# Designing a minibinder against a tyrosine phosphatase family protein, one substitution at a time

The target is a tyrosine phosphatase family protein from Actinomycetota; the sequence below may be one domain of it. Enzymes of this family typically remove phosphate groups from proteins. The binder is a 93-residue minibinder. Nobody has made or tested any binder described here: the structures and the effects on binding are all computed.

Target sequence: MSAIKVPAHAWIVPGSLAIAERPGGGGRSHRVARRNAEMAWWHEQGVRTIVSAMRSHHALTEYARLGYGTRWFPLKDAVQARGEIPQLADEVAQLIACEPGAVLVHCDRVSEWLAAIDAAIRLRLGLAADVGAAFEQAGADGMPVGDLARELLDPWSVLPPAA

Starting binder sequence: EKDVEDFIKNGKLDLTAEQIKELFDEDEVDADITISVTFDSESGIVKVVYKDKKGEFTSTGTDPFDVFNKVIDHSTIGDALENIAEVVDELMN

Modelled complex:
């Protein structure tokens, strides 16, 4: 049982879908021991699949070694991200519907990139009626919502759920 | 405490196994491992040469993460390489 600091996160769908900073901390703050502890904590929360939006794929190798399912949707720049984020959101919707266990979605850190992912997923799952509501909900999750986050998301590319 | 950025001179970084252990708090780094990185902001080219007891692997390109990701696949020091990629990306942008 992990006794370590709980990573910064929010549950988009309680018990089924979490969004968070990278396990182990982002950028130069990243530490292997912290990653190991946080990964154990995520397993205790029911997470069995991890979706990474990081440019580096190294973490996915480590997740797979620990027995997690993995998906990789690297976000490199705003133009590429507008095409990639809708695909990430669609895959998350499929994972929740089809795979056992909870899904963790993460970037390197809590950022406007993660805010755009949060909003996109909420739109895809029908948790928000429009893009404005989606970003309000992302903000309530603790995500920084600004001009970049809105630029990163093409709301018309995110498929609504079936009625 | 030492930072990998302090070892970069004129877009060049050369690290031995001992330096990798020290900079990244790695307990086990094969003594034969070396990393050589060159990058140039004007051309945008990044080159990484990774060497271990099995041989040498070279990766070249314009996106530091794409370049380093290929090296990570050939190495046992992925955490160190990922950290270096972040620093190189920051310095090139």
């Amino acid at each position: 049982m992990s006794a370590i600091k709980v990573p910064a996160h929010a549950w988009i769908v309680p018990g089924s879908l979490a969004i968070a900073e990278r396990p182990g901390g982002g950028g130069r703050s990243h530490r292997v021991a912290r990653r190991n502890a946080e990964m154990a904590w995520w397993h205790e929360q029911g997470v069995r699949t991890i979706v990474s939006a990081m440019r580096s794929h190294h973490a996915l190798t480590e997740y797979a070694r620990l027995g997690y399912g993995t998906r990789w949707f690297p976000l490199k720049d705003a133009v590429q991200a507008r095409g990639e984020i809708p695909q990430l959101a669609d895959e998350v919707a499929q994972l929740i519907a089809c795979e056992p266990g909870a899904v963790l979605v993460h970037c390197d850190r809590v950022s406007e990139w993660l805010a755009a992912i949060d909003a996109a997923i909420r739109l895809r799952l029908g948790l928000a009626a429009d893009v404005g509501a989606a970003f309000e909900q992302a903000g309530a999750d603790g995500m920084p919502v600004g001009d970049l986050a809105r630029e990163l998301l093409d709301p018309w590319s995110v498929l609504p759920p079936a009625a | 405490e030492k930072d990998v950025e302090d070892f970069i001179k004129n877009g060049k970084l050369d690290l031995t196994a001992e330096q990798i252990k020290e900079l990244f708090d790695e307990d086990e780094v094969d003594a034969d491992i070396t990393i050589s990185v060159t990058f140039d902001s004007e051309s945008g080219i990044v080159k990484v040469v990774y060497k271990d007891k099995k041989g040498e692997f070279t990766s070249t390109g314009t996106d530091p993460f794409d370049v380093f990701n290929k090296v990570i696949d050939h190495s046992t020091i992925g955490d160190a390489l990922e950290n270096i990629a972040e620093v190189v990306d920051e310095l090139m942008n």

The site on the target is rich in positive charge. Arg22, Arg28, Arg35, Arg55 and Lys76 are spread across it, with His57 and His58 in the middle. Asp108 is its one acidic residue, and Val32, Met54 and Trp72 add some less polar surface.

The starting binder meets this site mostly with acids. In its loops, Asp3 and Glu5 form salt bridges with the target's Arg28, and Asp63 forms one with Arg55. On its second helix, Phe65 lies against Arg55 and Ser56, Asp66 pairs with Lys76, Asn69 and Asp73 hydrogen-bond around His57, and Ile72 rests on His58. On its third helix, Asp79 pairs with Arg35, Glu82 with Arg22, Asp89 with Arg55 and Glu90 with Arg28, while Glu86 sits near Asp108, a residue of like charge.

Each round below changes the best design so far and is compared with it.

## 1. F65A and D79Y

This round makes two substitutions on the binder, F65A on the second helix and D79Y on the third. By the model, the double variant is far less likely to bind, so the starting design stays the best design so far. Before the change, Phe65 covers the target's Arg55 and Ser56, while Asp79 pairs with Arg35, hydrogen-bonds to His58 and touches Val32. Afterwards the model cannot place the binder reliably, so there are no new contacts to read. A likely reason is that the pair removes both an aromatic ring and a negative charge that faces an arginine. The round can't say which loss matters more.

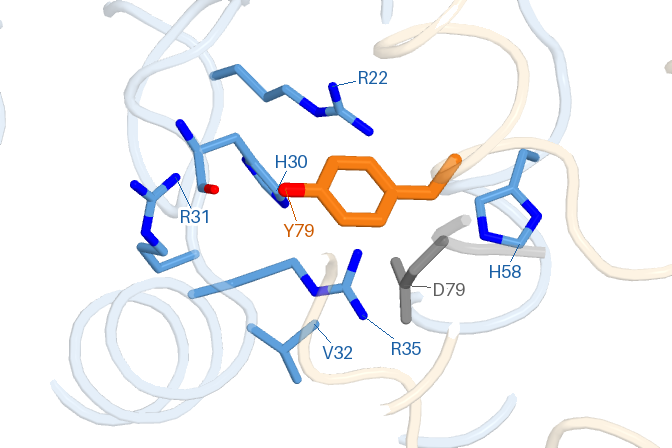
Close-up of D79Y, with the old side chain in gray, the new one in orange and the target's Arg22, His30, Arg31, Val32, Arg35 and His58 in blue. Dashes in these pictures mark polar contacts in a single prediction; the text counts only contacts that most of the models share.

## 2. D3E and D25E

Both substitutions here, D3E and D25E, are in binder loops, and both lengthen an acidic side chain while keeping its charge. The modelled interaction gets stronger, and the pair is carried forward. The contacts don't explain why. Asp3 starts with a salt bridge to the target's Arg28, yet Glu3 makes no lasting contact, and residue 25 touches nothing on the target before or after. Since the two changes arrive together, neither can be given the credit.

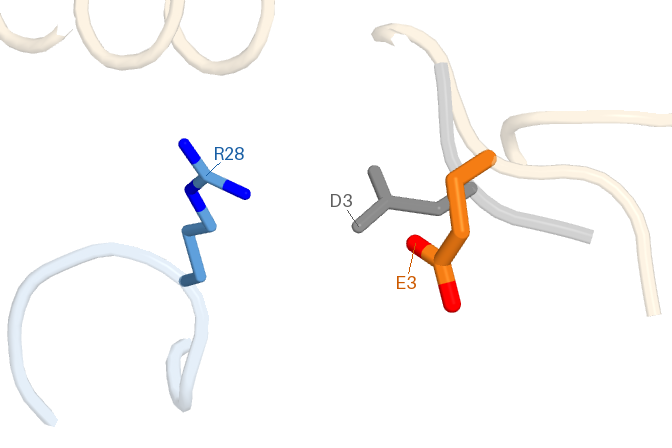
Close-up of D3E, with the target's Arg28.

## 3. D79E

The substitution is D79E, at the start of the binder's third helix. The prediction hardly moves, and the best design so far keeps Asp79. Glu79 still pairs with the target's Arg35, still hydrogen-bonds to His58 through its side chain, and still lies against Val32 and His58. What goes is the hydrogen bond between the binder's own backbone at this position and His58. Keeping the negative charge probably matters more here than the exact length of the side chain.

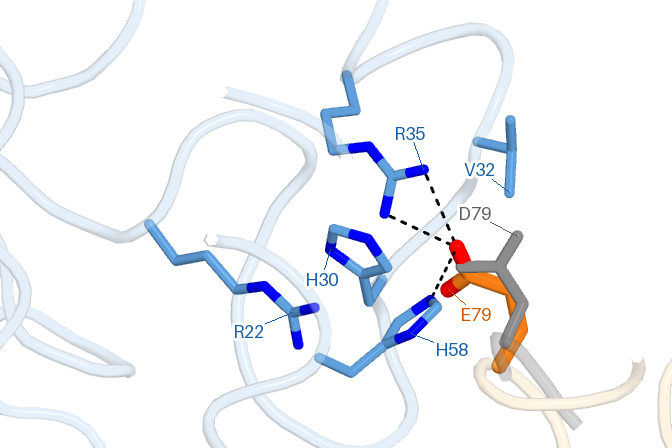
Close-up of D79E, with the target's Arg22, His30, Val32, Arg35 and His58.

## 4. E86F

E86F replaces an acid with an aromatic residue, further along the third helix. This variant is more likely to bind, by the model, and becomes the best design so far. Glu86 has a salt bridge with the target's Arg22 and touches Gly27, but it also sits close to the like-charged Asp108. Phe86 gives up the salt bridge and spreads over Gly27, Arg28 and Asp108. Elsewhere, Glu5 loses its salt bridge with Arg28. The gain plausibly comes from trading a charge that Asp108 repels for a broad, uncharged surface.

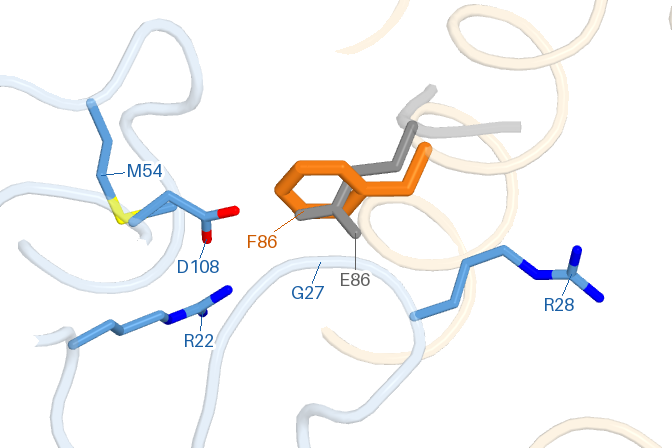
Close-up of E86F, with the target's Arg22, Gly27, Arg28, Met54 and Asp108.

## 5. F65M

F65M returns to the second helix and swaps the aromatic ring for a flexible, unbranched side chain. The modelled interaction gets weaker, and Phe65 stays. Met65 still lies against the target's Arg55 and Ser56, so the list of contacts at this position is unchanged. At a distance, Glu25 picks up a salt bridge with the target's Arg31, while Phe86 loses its touch on Asp108. Methionine is greasy and of fair size, which suggests that the ring itself is what is missed beside Arg55.

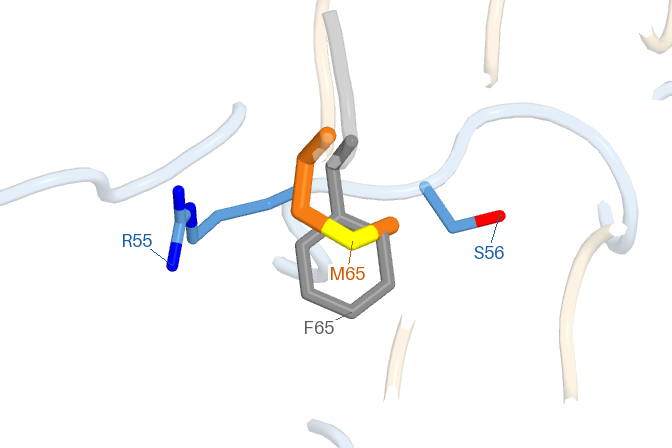
Close-up of F65M, with the target's Arg55 and Ser56.

## 6. D63T

D63T sits in the loop just before the second helix and exchanges an acid for a small, neutral, polar residue. The variant is far less likely to bind, by the model, so Asp63 is kept. Asp63 has a salt bridge with the target's Arg55. With Thr63, the model no longer settles on a dependable placement for the binder. Threonine can hydrogen-bond but carries no charge, so the lost pairing with Arg55 is a reasonable explanation.

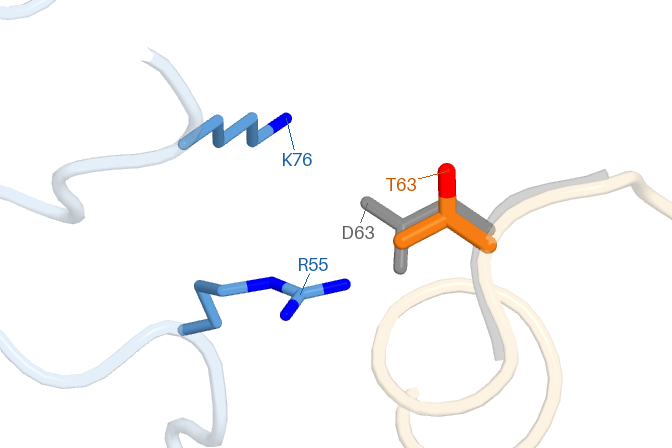
Close-up of D63T, the variant laid onto the earlier design's pose, with the target's Arg55 and Lys76.

## 7. F65K

With F65K, the same spot on the second helix receives a long, positively charged side chain. The predicted binding drops sharply, and the best design so far is unchanged. Phe65 covers the target's Arg55 and Ser56; for Lys65 there is no trustworthy pose to compare. The substitution removes the ring and also brings a positive charge towards Arg55, which would be expected to repel it.

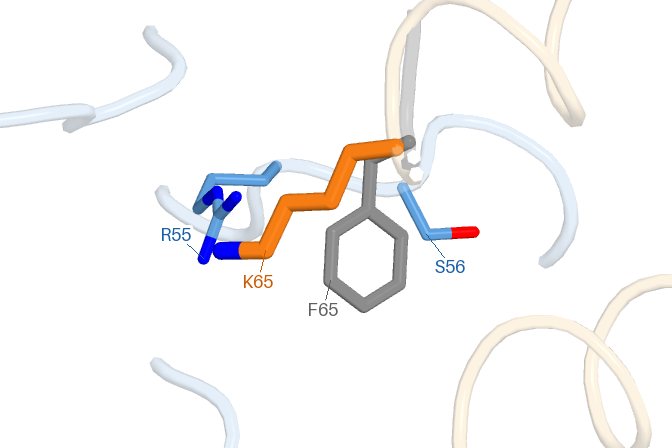
Close-up of F65K, the variant laid onto the earlier design's pose, with the target's Arg55 and Ser56.

## 8. G78M

G78M puts a large side chain at the start of the third helix, right next to Asp79. By the model, the variant is far less likely to bind, and Gly78 stays. Gly78 makes only marginal contact with the target's His58, whereas Met78 lies firmly against it. In exchange, the backbone hydrogen bond from Asp79 to His58 disappears. That loss alone is a poor explanation, because D79E also loses it with hardly any change in the prediction. More likely, there is little room for a side chain here.

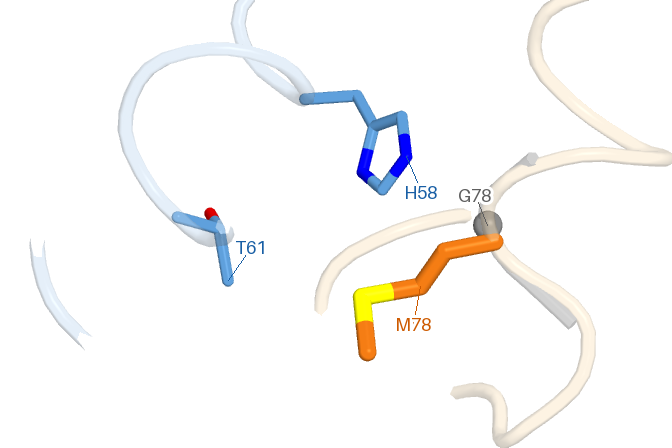
Close-up of G78M, with the target's His58 and Thr61.

## 9. G78K

G78K tries a long, charged side chain at the same position. The modelled interaction again gets weaker, though the drop is smaller than with methionine, and the glycine is kept. Lys78 also gains contact with the target's His58, and the backbone hydrogen bond from Asp79 is lost once more. Two quite different side chains both do worse than none, which fits the idea of a tight spot. The contacts don't show why lysine costs less.

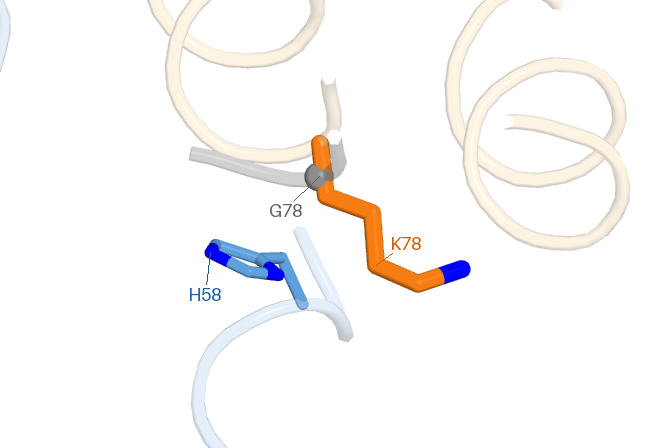
Close-up of G78K, with the target's His58.

## 10. F65L

F65L offers a branched, greasy side chain in place of the ring. This one is far less likely to bind, by the model, and Phe65 remains. Leu65 still rests on the target's Arg55 and Ser56, and Phe86 again loses its contact with Asp108. As with methionine, being greasy doesn't seem to make up for the missing aromatic ring. Why leucine fares worse than methionine isn't visible in the contacts, which are the same for both at this position.

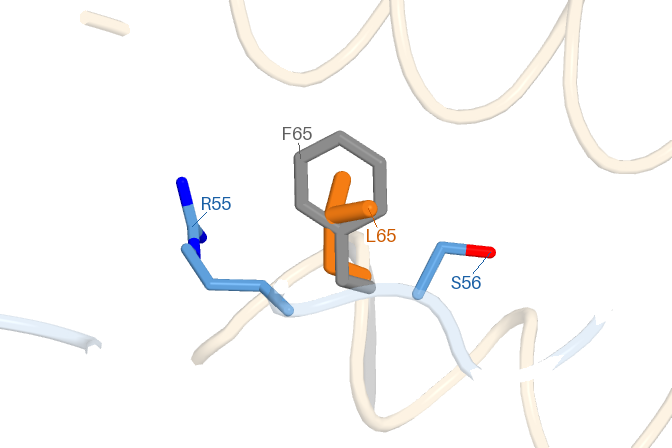
Close-up of F65L, with the target's Arg55 and Ser56.

## 11. N83D

N83D, in the middle of the third helix, turns a neutral side chain into an acid of almost the same size. The modelled interaction gets stronger, and the substitution is carried forward. Asn83 hardly meets the target's Arg28, while Asp83 lies against it and forms a salt bridge. Around the same arginine, Glu5 regains its salt bridge and Glu90 loses its own. Because shape barely changes, the added negative charge is the likely source of the gain.

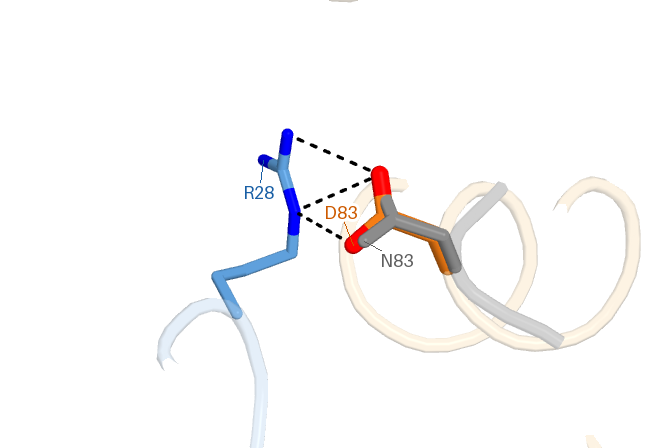
Close-up of N83D, with the target's Arg28.

## 12. K9N and D40S

This round pairs K9N, in a binder loop, with D40S, on the second strand. Together they make the design less likely to bind, by the model, and neither is kept. Neither position has lasting contact with the target, before or after. The one recorded change is remote: Glu5 loses its salt bridge with the target's Arg28. The contacts don't show how either substitution would cause that, and the pair alone can't reveal which one is responsible.

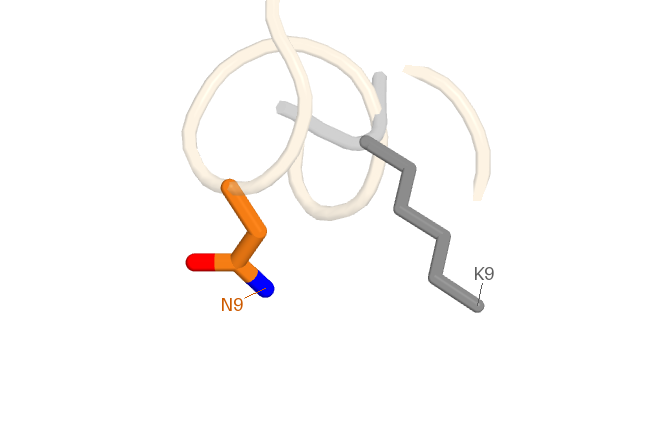
Close-up of K9N, the old binder laid onto the new pose, with no target residue near enough to be drawn.

## 13. I33T

I33T replaces a greasy loop residue with a smaller, polar one. The prediction stays about level, and the best design so far keeps Ile33. Neither side chain has lasting contact with the target, which fits the flat result.

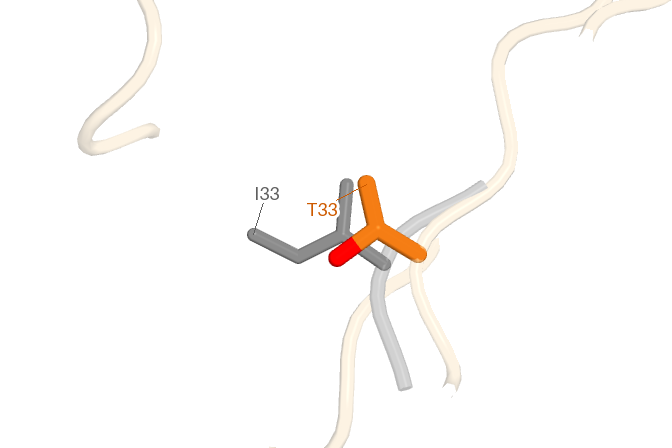
Close-up of I33T, with no target residue near enough to be drawn.

## 14. K9N

K9N now appears on its own. The modelled interaction gets weaker, so Lys9 stays. Residue 9 still doesn't reach the target, but the partners of the target's Arg28 shift: Asp83 loses both its packing and its salt bridge there, and Glu90 gains a salt bridge. The effect must be indirect, and the contacts don't reveal its route.

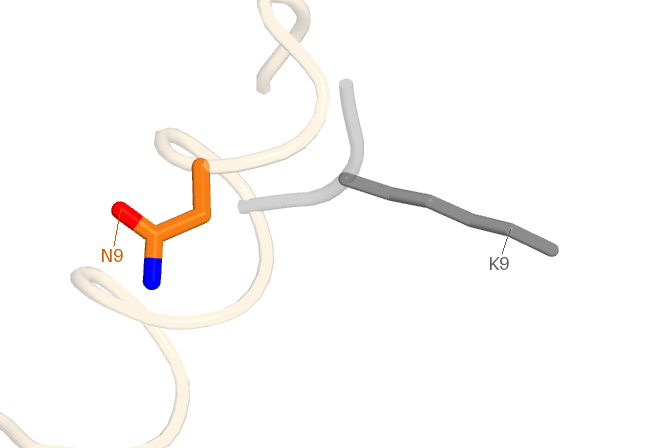
Close-up of K9N, the old binder laid onto the new pose, with no target residue near enough to be drawn.

## 15. D40S

D40S is also taken alone, swapping an acid for a small polar residue. The model sees practically no difference, and Asp40 is retained. The position makes no lasting contact with the target in either form. Beside the previous round, this suggests that K9N accounts for most of the drop seen when the two were combined.

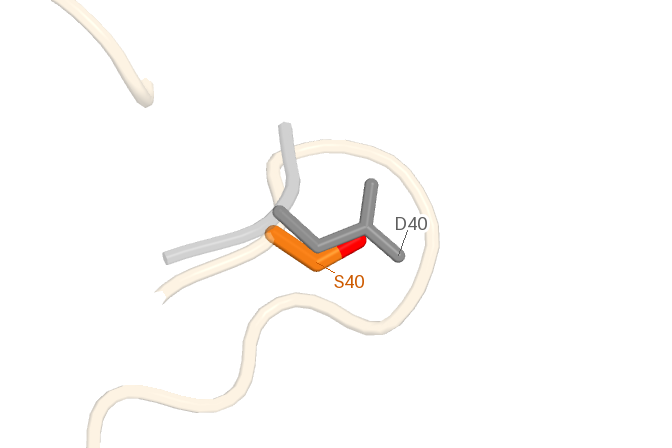
Close-up of D40S, with no target residue near enough to be drawn.

## The final design and what this target wants

The overall best is the design from round 11, which carries D3E, D25E, E86F and N83D. By the model, it is far more likely to bind than the starting design, and its predicted pose is a confident one.

Final binder sequence: EKEVEDFIKNGKLDLTAEQIKELFEEDEVDADITISVTFDSESGIVKVVYKDKKGEFTSTGTDPFDVFNKVIDHSTIGDALEDIAFVVDELMN

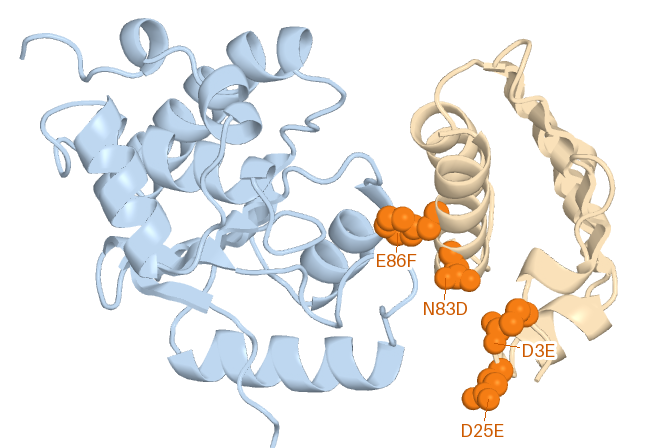
The whole final complex, with the target in pale blue, the binder in pale orange and the side chains that differ from the start as orange spheres.

The predictions favor acids placed opposite the target's arginines. Position 63 wants a negative charge for Arg55, and threonine does not replace it. Position 79 accepts Asp or Glu facing Arg35; tyrosine was tried there only alongside F65A, so its own cost is unknown. Position 83 does better with Asp than Asn, next to Arg28.

Charge is not the answer everywhere. Near Asp108, position 86 favors Phe over Glu. Position 65 favors Phe beside Arg55 and Ser56: Met, Leu and Lys all do worse, and Ala does too, though only in a pair. Position 78 is best left as glycine, since both larger side chains tried there weaken the prediction even as they add contact.

Asp66, Asn69, Ile72, Asp73, Glu82 and Asp89 also carry the final interface, but no round tests them, so keeping them is the cautious choice. Away from the interface, Lys9 is worth keeping for reasons the contacts don't show, while I33T and D40S change little. The Glu pair at 3 and 25 is favored only as a pair. The main things to avoid are losing the acid at 63, losing the ring at 65, and judging a substitution by its contact count alone.